Q: The target is a putative gamma-glutamylcyclotransferase from Frankia: MRNRRYGAPMSRSAAERRPPVPADGPGPLLFVYGTLMFPEVVSTLIGRVPPMESAAAPGWRAARLRDRLYPGLVRRVARDEAPAAGRVLVGLDPRERAVLDAFEGSAYEAGPLVLADGRPAAAYLWLDVAEVTAEDWDARAFADRHLGDYVQRCAAWRARLADPVP

The starting minibinder is: MSEEFKKKIRELAEKAKKRYEEAKKNGGSKKKQRKYKFVIDLFDNVEDSADLAKSEEFLKQYFEFFINYVEKVLS

This is the structural model for those sequences.
Amino acid sequence: MRNRRYGAPMSRSAAERRPPVPADGPGPLLFVYGTLMFPEVVSTLIGRVPPMESAAAPGWRAARLRDRLYPGLVRRVARDEAPAAGRVLVGLDPRERAVLDAFEGSAYEAGPLVLADGRPAAAYLWLDVAEVTAEDWDARAFADRHLGDYVQRCAAWRARLADPVP
Amino acid sequence: MSEEFKKKIRELAEKAKKRYEEAKKNGGSKKKQRKYKFVIDLFDNVEDSADLAKSEEFLKQYFEFFINYVEKVLS
């Protein structure tokens, strides 16, 4: 039986569920490596599927998190290990980006990295090292076993926003 | 990496260490301590990230984002 930590990294307090405030201007590229790689998840959250470019983040790994269905992006110790595979979301407007930031909540920081193609980007970096396991997150297993239910949870979260505009 | 960016990064590293030690001393929230520790650890990775940037323009963008990110966390 799932507990609520298997859902999404969603805000859980009233303060954390406040409507997102649009950013003042275009932000950096957004690299996604976990559940936001799936078009079904993104379209549920922002109302459309933006263009997605394949990308990779050297020096990082998408780690399986203890008792969670979603991963965290954390630093790799050895530089010669495989980069974290993911996507760049292209053409997000400030309101769409604010929705994604609110969805990821306070467990992540949208912080800096450099992609394998040399471009700087923001990524949702995982803060709580105590929750990080030694295993890499398995996107295919997630899609096979959990994606459908996860999308329903994303839809429920989206419906609870005070101003659910995409 | 320009000397201006290097100086700013050094200043932010010292500020982050000070904030972390203050949070530990005052028995502050574990979440705040983790956030400051995380930021401190990012400084260890700046040189590797800078080496990945394929152009002077990308390198400048990375440093500006890195500095802005750290300043936001420490605000």

A: Every structure and effect on binding described here comes from computation rather than experiment.

Q: Does Lys15Arg + Phe63Tyr in the binder favour binding or disfavour it?

A: It is predicted to favour it, and this variant becomes the current lead. Neither position holds a steady contact with the target, before or after. Binder Tyr69 gains a hydrogen bond to target Glu109, but the contacts don't explain how the mutations help.

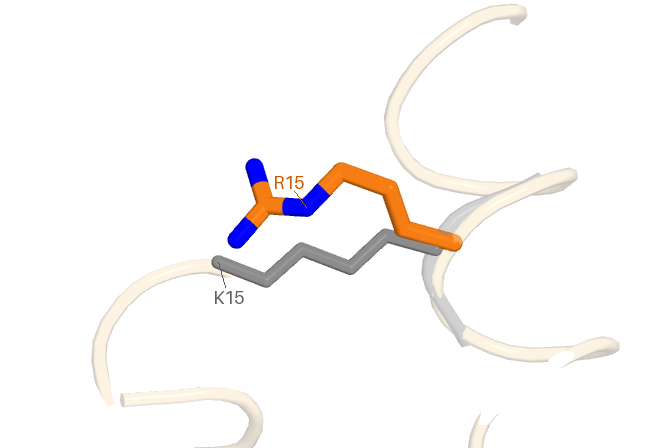
Lys15Arg, with the old side chain gray and the new orange; target residues, blue in close-ups, are too distant to appear. The close-ups each come from a single predicted structure, whose polar contacts are dashed; the text follows the consensus of the predictions, so the two can differ.

Q: What's the predicted effect of Leu52Asp + Phe58Asn + Gln61Ile + Phe65Ala?

A: Neutral, so the lead stays. Binder Asp52 trades packing against target Pro58 for a salt bridge to Arg79, Asn58 hydrogen-bonds to the target's Gly118 backbone, and Ile61 rests on target Pro120. Ala65 gives up phenylalanine's broad contact around target Pro28 and Pro112. Gains and losses may cancel.

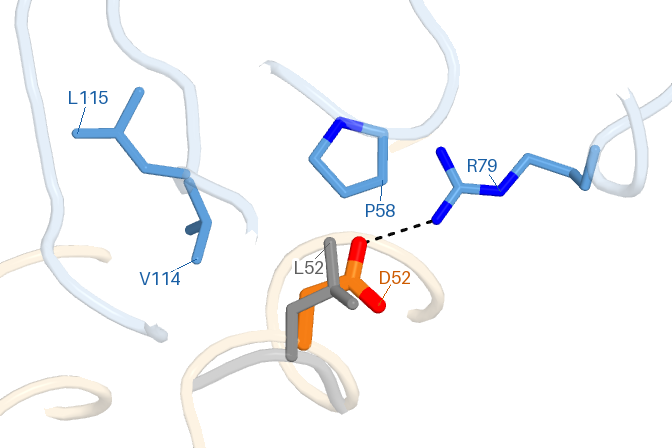
Leu52Asp beside target Pro58, Arg79 and Val114.

Q: Suppose Tyr20Ala + Asn45Leu + Ala53Met + Tyr62Phe were introduced. What would happen to binding?

A: It would probably weaken sharply, and no reliable bound arrangement emerges. In the lead, Asn45 meets target Arg75, Ala53 grazes target Val114 and Gly118, and Tyr62 lies along the target's Pro112 to Val114 strand. Tyr20 has no steady partner. No single mutation can be blamed.

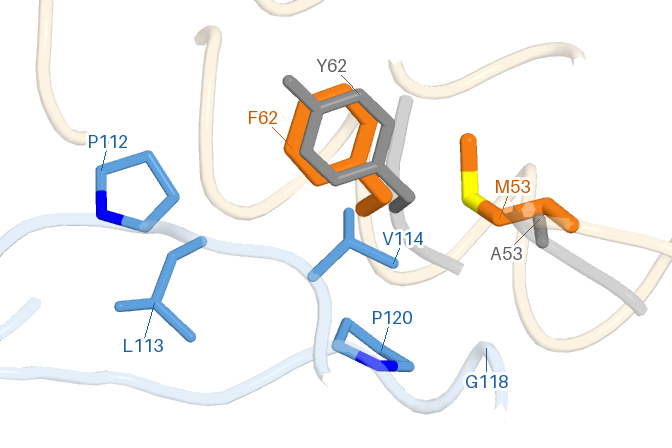
Tyr62Phe and Ala53Met near target Pro112, Val114 and Gly118.

Q: Rate Lys35Asp + Asp41Asn + Tyr62Ile: helps, hurts, or neutral?

A: Hurts badly, by prediction, and the binder sits differently. Its position 35 loses a salt bridge to target Glu109, which aspartate would plausibly repel. Binder position 41 moves from target Arg75 to Pro112, and Ile62 only skims the strand that the tyrosine ring covers.

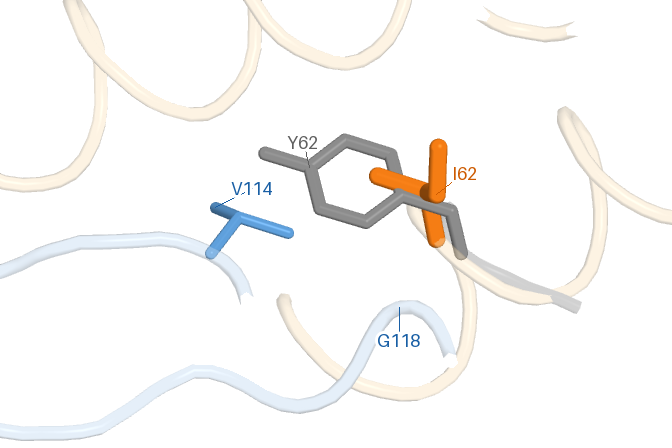
Tyr62Ile near target Val114 and Gly118, with the old binder laid onto the new pose.

Q: Assuming the Arg34Lys + Ala53Met variant were built, would it beat the current lead?

A: Probably not; it would fall far short, with no dependable placement on the target. The lead's Arg34 lies against target Leu127 and forms a salt bridge with Asp128. Lysine keeps the charge but lacks arginine's broad, flat tip, while Met53 may crowd the interface. Either could be responsible.

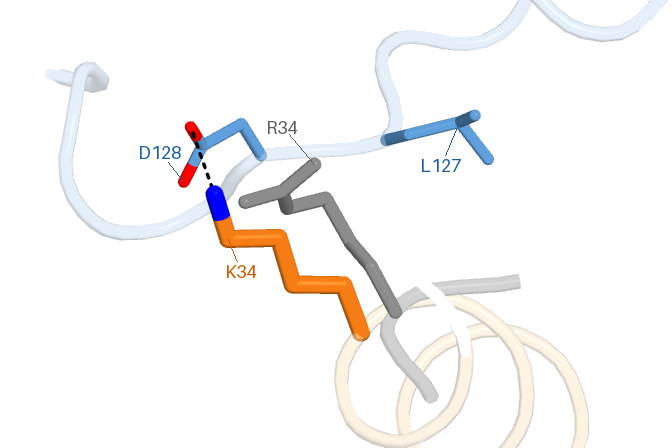
Arg34Lys beside target Leu127 and Asp128.

Q: Does Phe38Met + Asn45Val + Phe65Ser + Tyr69Arg leave binding unchanged?

A: No, predicted binding drops steeply, and the binder's position becomes uncertain. Besides altering a contact with target Arg75, the variant strips out aromatic rings: Phe38 from target Leu125 and Leu127, and Phe65 and Tyr69 from around target Pro112. Losing so much nonpolar surface is a likely cause.

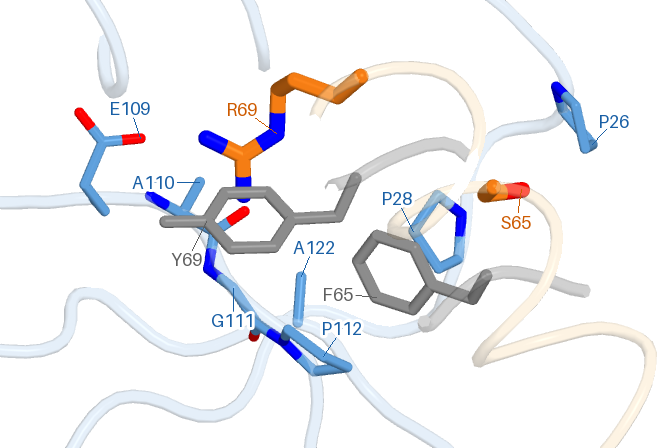
Tyr69Arg and Phe65Ser, laid onto the earlier pose, near target Pro28, Glu109 and Pro112.

Q: Does Ser49Asn + Tyr62Leu favour binding or disfavour it?

A: It strongly disfavours it in the prediction, leaving no convincing complex. Both original binder residues touch target Val114. Asparagine may be too bulky there, or leucine a poor substitute for the ring. Each Tyr62 replacement so far accompanies a large loss, though always alongside other mutations.

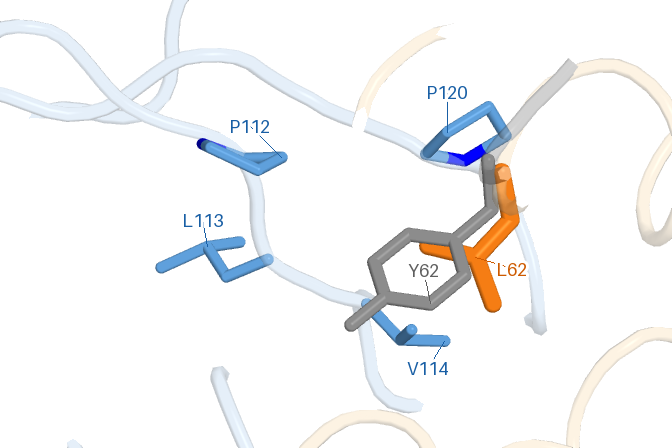
Tyr62Leu beside target Pro112, Leu113 and Val114.

Q: What's the expected effect of Phe58Asn + Phe65Met + Lys72Arg?

A: Positive, and this becomes the current lead. Binder Asn58 keeps phenylalanine's contacts with target Gly118 and Pro120, adding a hydrogen bond to the Gly118 backbone. Flexible Met65 retains target Pro28, Pro112 and Ala121 and reaches Pro120, while Arg72 just brushes target Glu109 and Ala110. Binder Lys54 also gains a hydrogen bond to the target's Ala116 backbone. That stretch of backbone seems to suit polar partners, though the credit can't be divided.

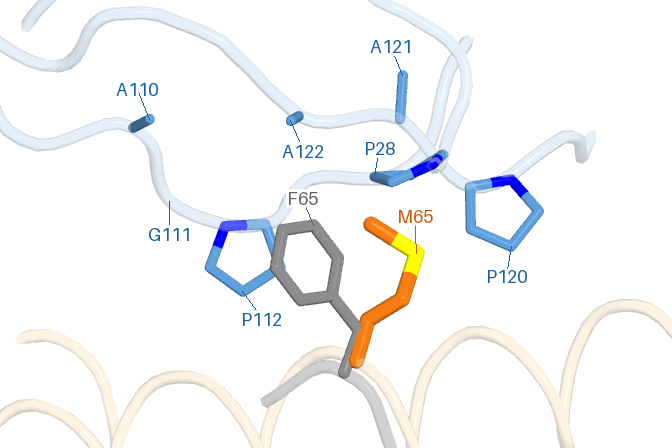
Phe65Met among target Pro28, Pro112, Pro120 and Ala121.

Q: Suppose Phe38Leu + Asp41Val + Ser49Ala + Glu64Asn went in. What would binding do?

A: It would likely improve, so all four carry forward. Binder Leu38 covers target Glu109, Leu125 and Leu127 as phenylalanine does. Val41 packs against target Arg75 in place of a backbone hydrogen bond, and binder Asp48 gains a salt bridge to that arginine. Ala49 sits more snugly than serine on target Val114, a sensible nonpolar match. Binder position 64 still has no steady contact.

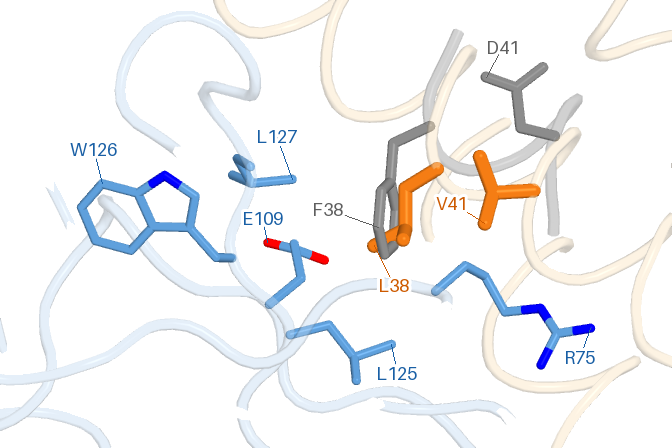
Phe38Leu and Asp41Val near target Arg75, Leu125 and Leu127.

Q: How would you rate Lys60Arg + Gln61Thr: helps, hurts, or neutral?

A: Neutral, as modelled, so neither is kept. Binder position 60 makes no lasting contact either way, and Thr61 rests on target Pro120 as glutamine does, suggesting a shorter side chain suffices.

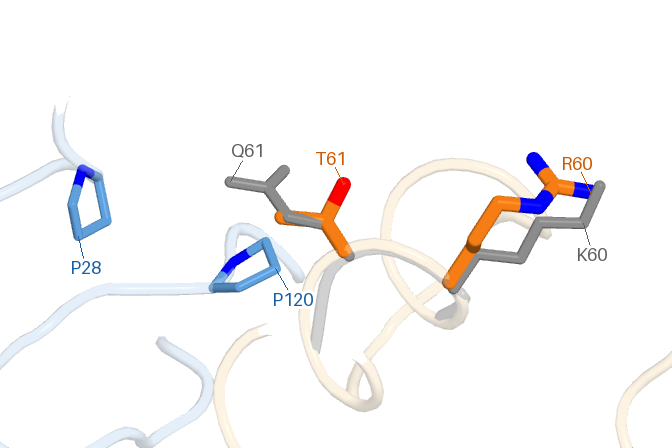
Gln61Thr and Lys60Arg, with target Pro28 and Pro120.

Q: If Asp48Leu + Ala53Leu + Gln61Leu + Met65Ile were built, would it beat the current lead?

A: Probably not; it would trail by a wide margin. Binder Leu48 exchanges the salt bridge to target Arg75 for contact with Pro58, and branched Ile65 only grazes the target prolines that methionine covers. Leu61 keeps target Pro120 and Leu53 now reaches it, but binder Lys54 loses its hydrogen bond to target Ala116. Added hydrophobic bulk apparently can't repay these losses.

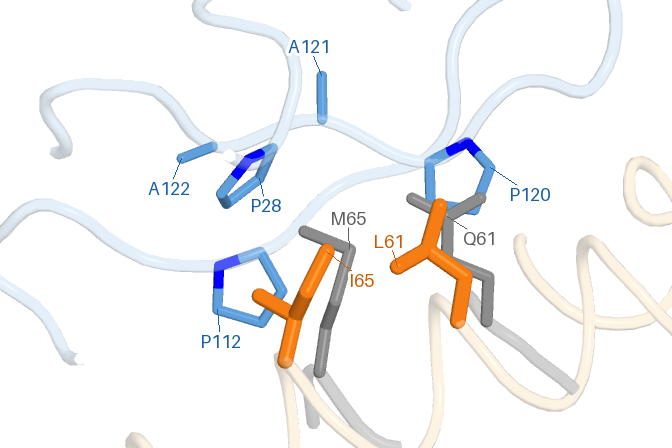
Met65Ile and Gln61Leu near target Pro28, Pro112 and Pro120.

Q: Does Ala53Met + Lys60Arg leave binding unchanged?

A: No, computed binding falls a long way. Binder Met53 presses on target Val114 and Gly118, which alanine scarcely reaches. Despite new contacts elsewhere, Lys54 loses its bond to target Ala116, and Asp48 its bridge to target Arg75. Since Lys60Arg also appears in a neutral variant, methionine is the likelier cause, perhaps wedging the neighbouring binder loop out of place.

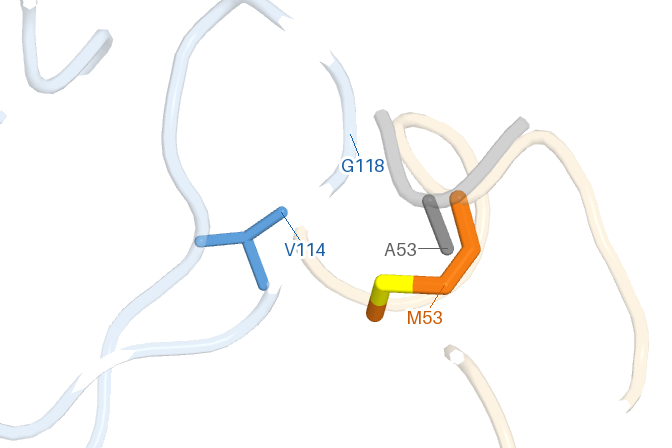
Ala53Met beside target Val114 and Gly118.

Q: Would Leu38Phe + Lys54Ser favour binding or disfavour it?

A: It is expected to disfavour it heavily. Binder Ser54 makes a backbone hydrogen bond with target Gly118 but lacks lysine's hold on Ala116 and Asp117. Phe38 swaps target Glu109 for Trp60, and the salt bridges to target Asp128 and Arg75 disappear. Earlier leads carry Phe38, which casts suspicion on the short serine without isolating it.

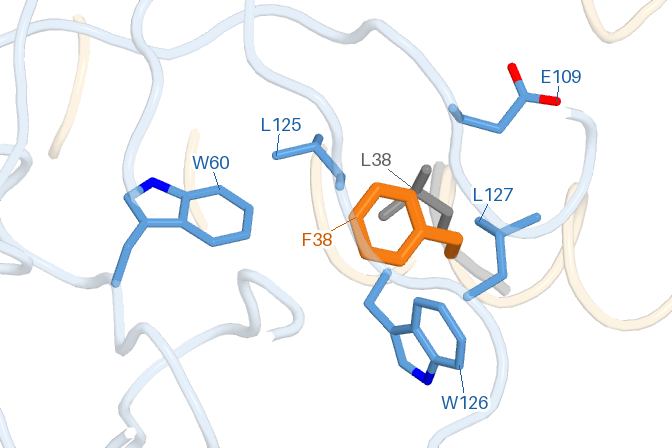
Leu38Phe among target Trp60, Glu109, Leu125 and Leu127.

Q: What's the modelled effect of Leu42Ile + Lys60Arg?

A: Neutral, and the lead stands. Binder Ile42 keeps leucine's hydrophobic contacts with target Trp60 and Leu125 and adds Pro112, while Arg60 stays unengaged. Among other shifts, binder Asp48 loses its bridge to target Arg75, so that loss alone probably doesn't explain the earlier drops.

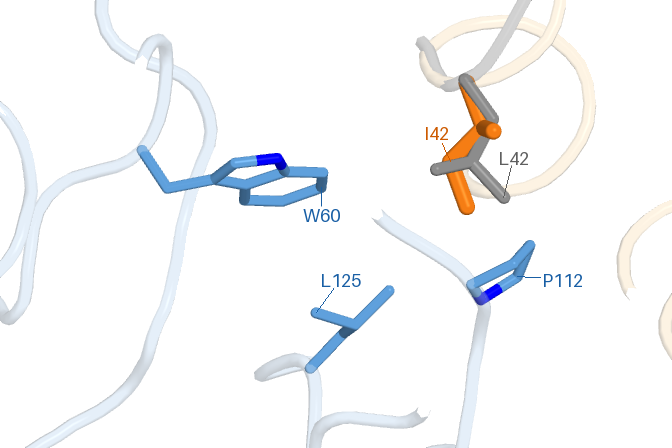
Leu42Ile beside target Trp60, Pro112 and Leu125.

Q: Rate Glu14Ala + Val73Ile: helps, hurts, or neutral?

A: Neutral by prediction, so neither carries forward. Binder position 14 remains without a partner, and the longer Ile73 only just reaches target Glu109. Binder Tyr69 trades its hydrogen bond to that glutamate for packing on target Ala110 and Gly111, suggesting the bond is replaceable.

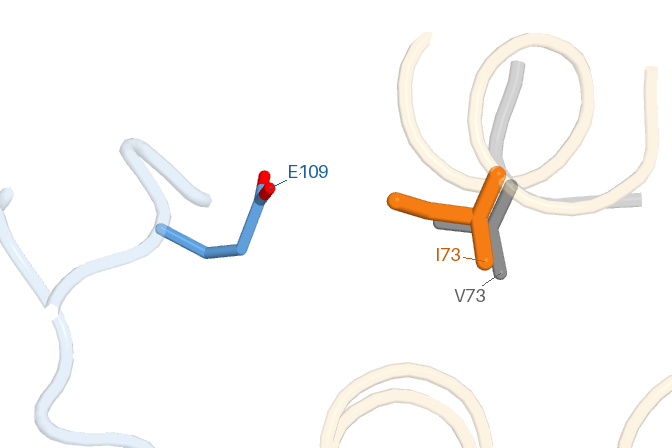
Val73Ile near target Glu109.

Q: Which design comes out best overall?

A: The one carrying Lys15Arg + Phe38Leu + Asp41Val + Ser49Ala + Phe58Asn + Phe63Tyr + Glu64Asn + Phe65Met + Lys72Arg. It has a confidently modelled interface and is predicted to bind far better than the start: MSEEFKKKIRELAERAKKRYEEAKKNGGSKKKQRKYKLVIVLFDNVEDAADLAKSEENLKQYYNMFINYVERVLS

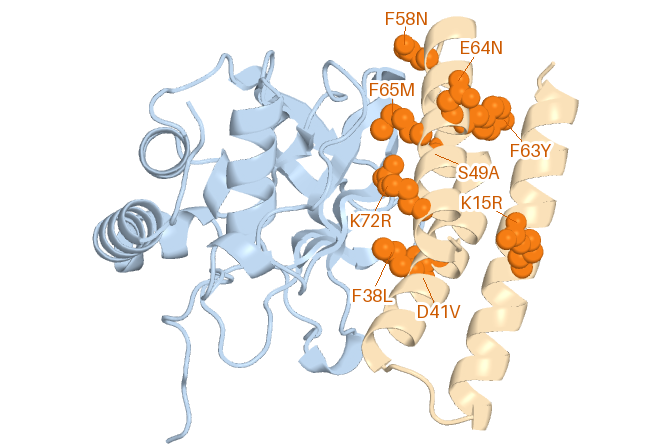
The final complex, with the target pale blue, the binder pale orange and side chains that differ from the start as orange spheres.

Q: What does this target want from a binder?

A: The predictions favour two helices laying nonpolar side chains across the target's strands. On the binder's second helix, that means medium hydrophobics at 38 and 42 for target Trp60, Leu125 and Leu127, and small residues at 49 and 53 beside target Val114. On the third, Tyr62, Met65, Phe66 and Tyr69 surround target Pro112.

Around that core, they favour binder Arg34 and Lys35 opposite target Asp128 and Glu109, Asn45 and Asp48 near target Arg75, and Lys54 and Asn58 donating hydrogen bonds to the target backbone at Ala116 and Gly118.

The clearest thing to avoid is bulk at binder position 53. Replacing Tyr62, shortening Lys54 or removing several interface rings together also accompanies large predicted losses, though each warning is inferred from mutations made in combination.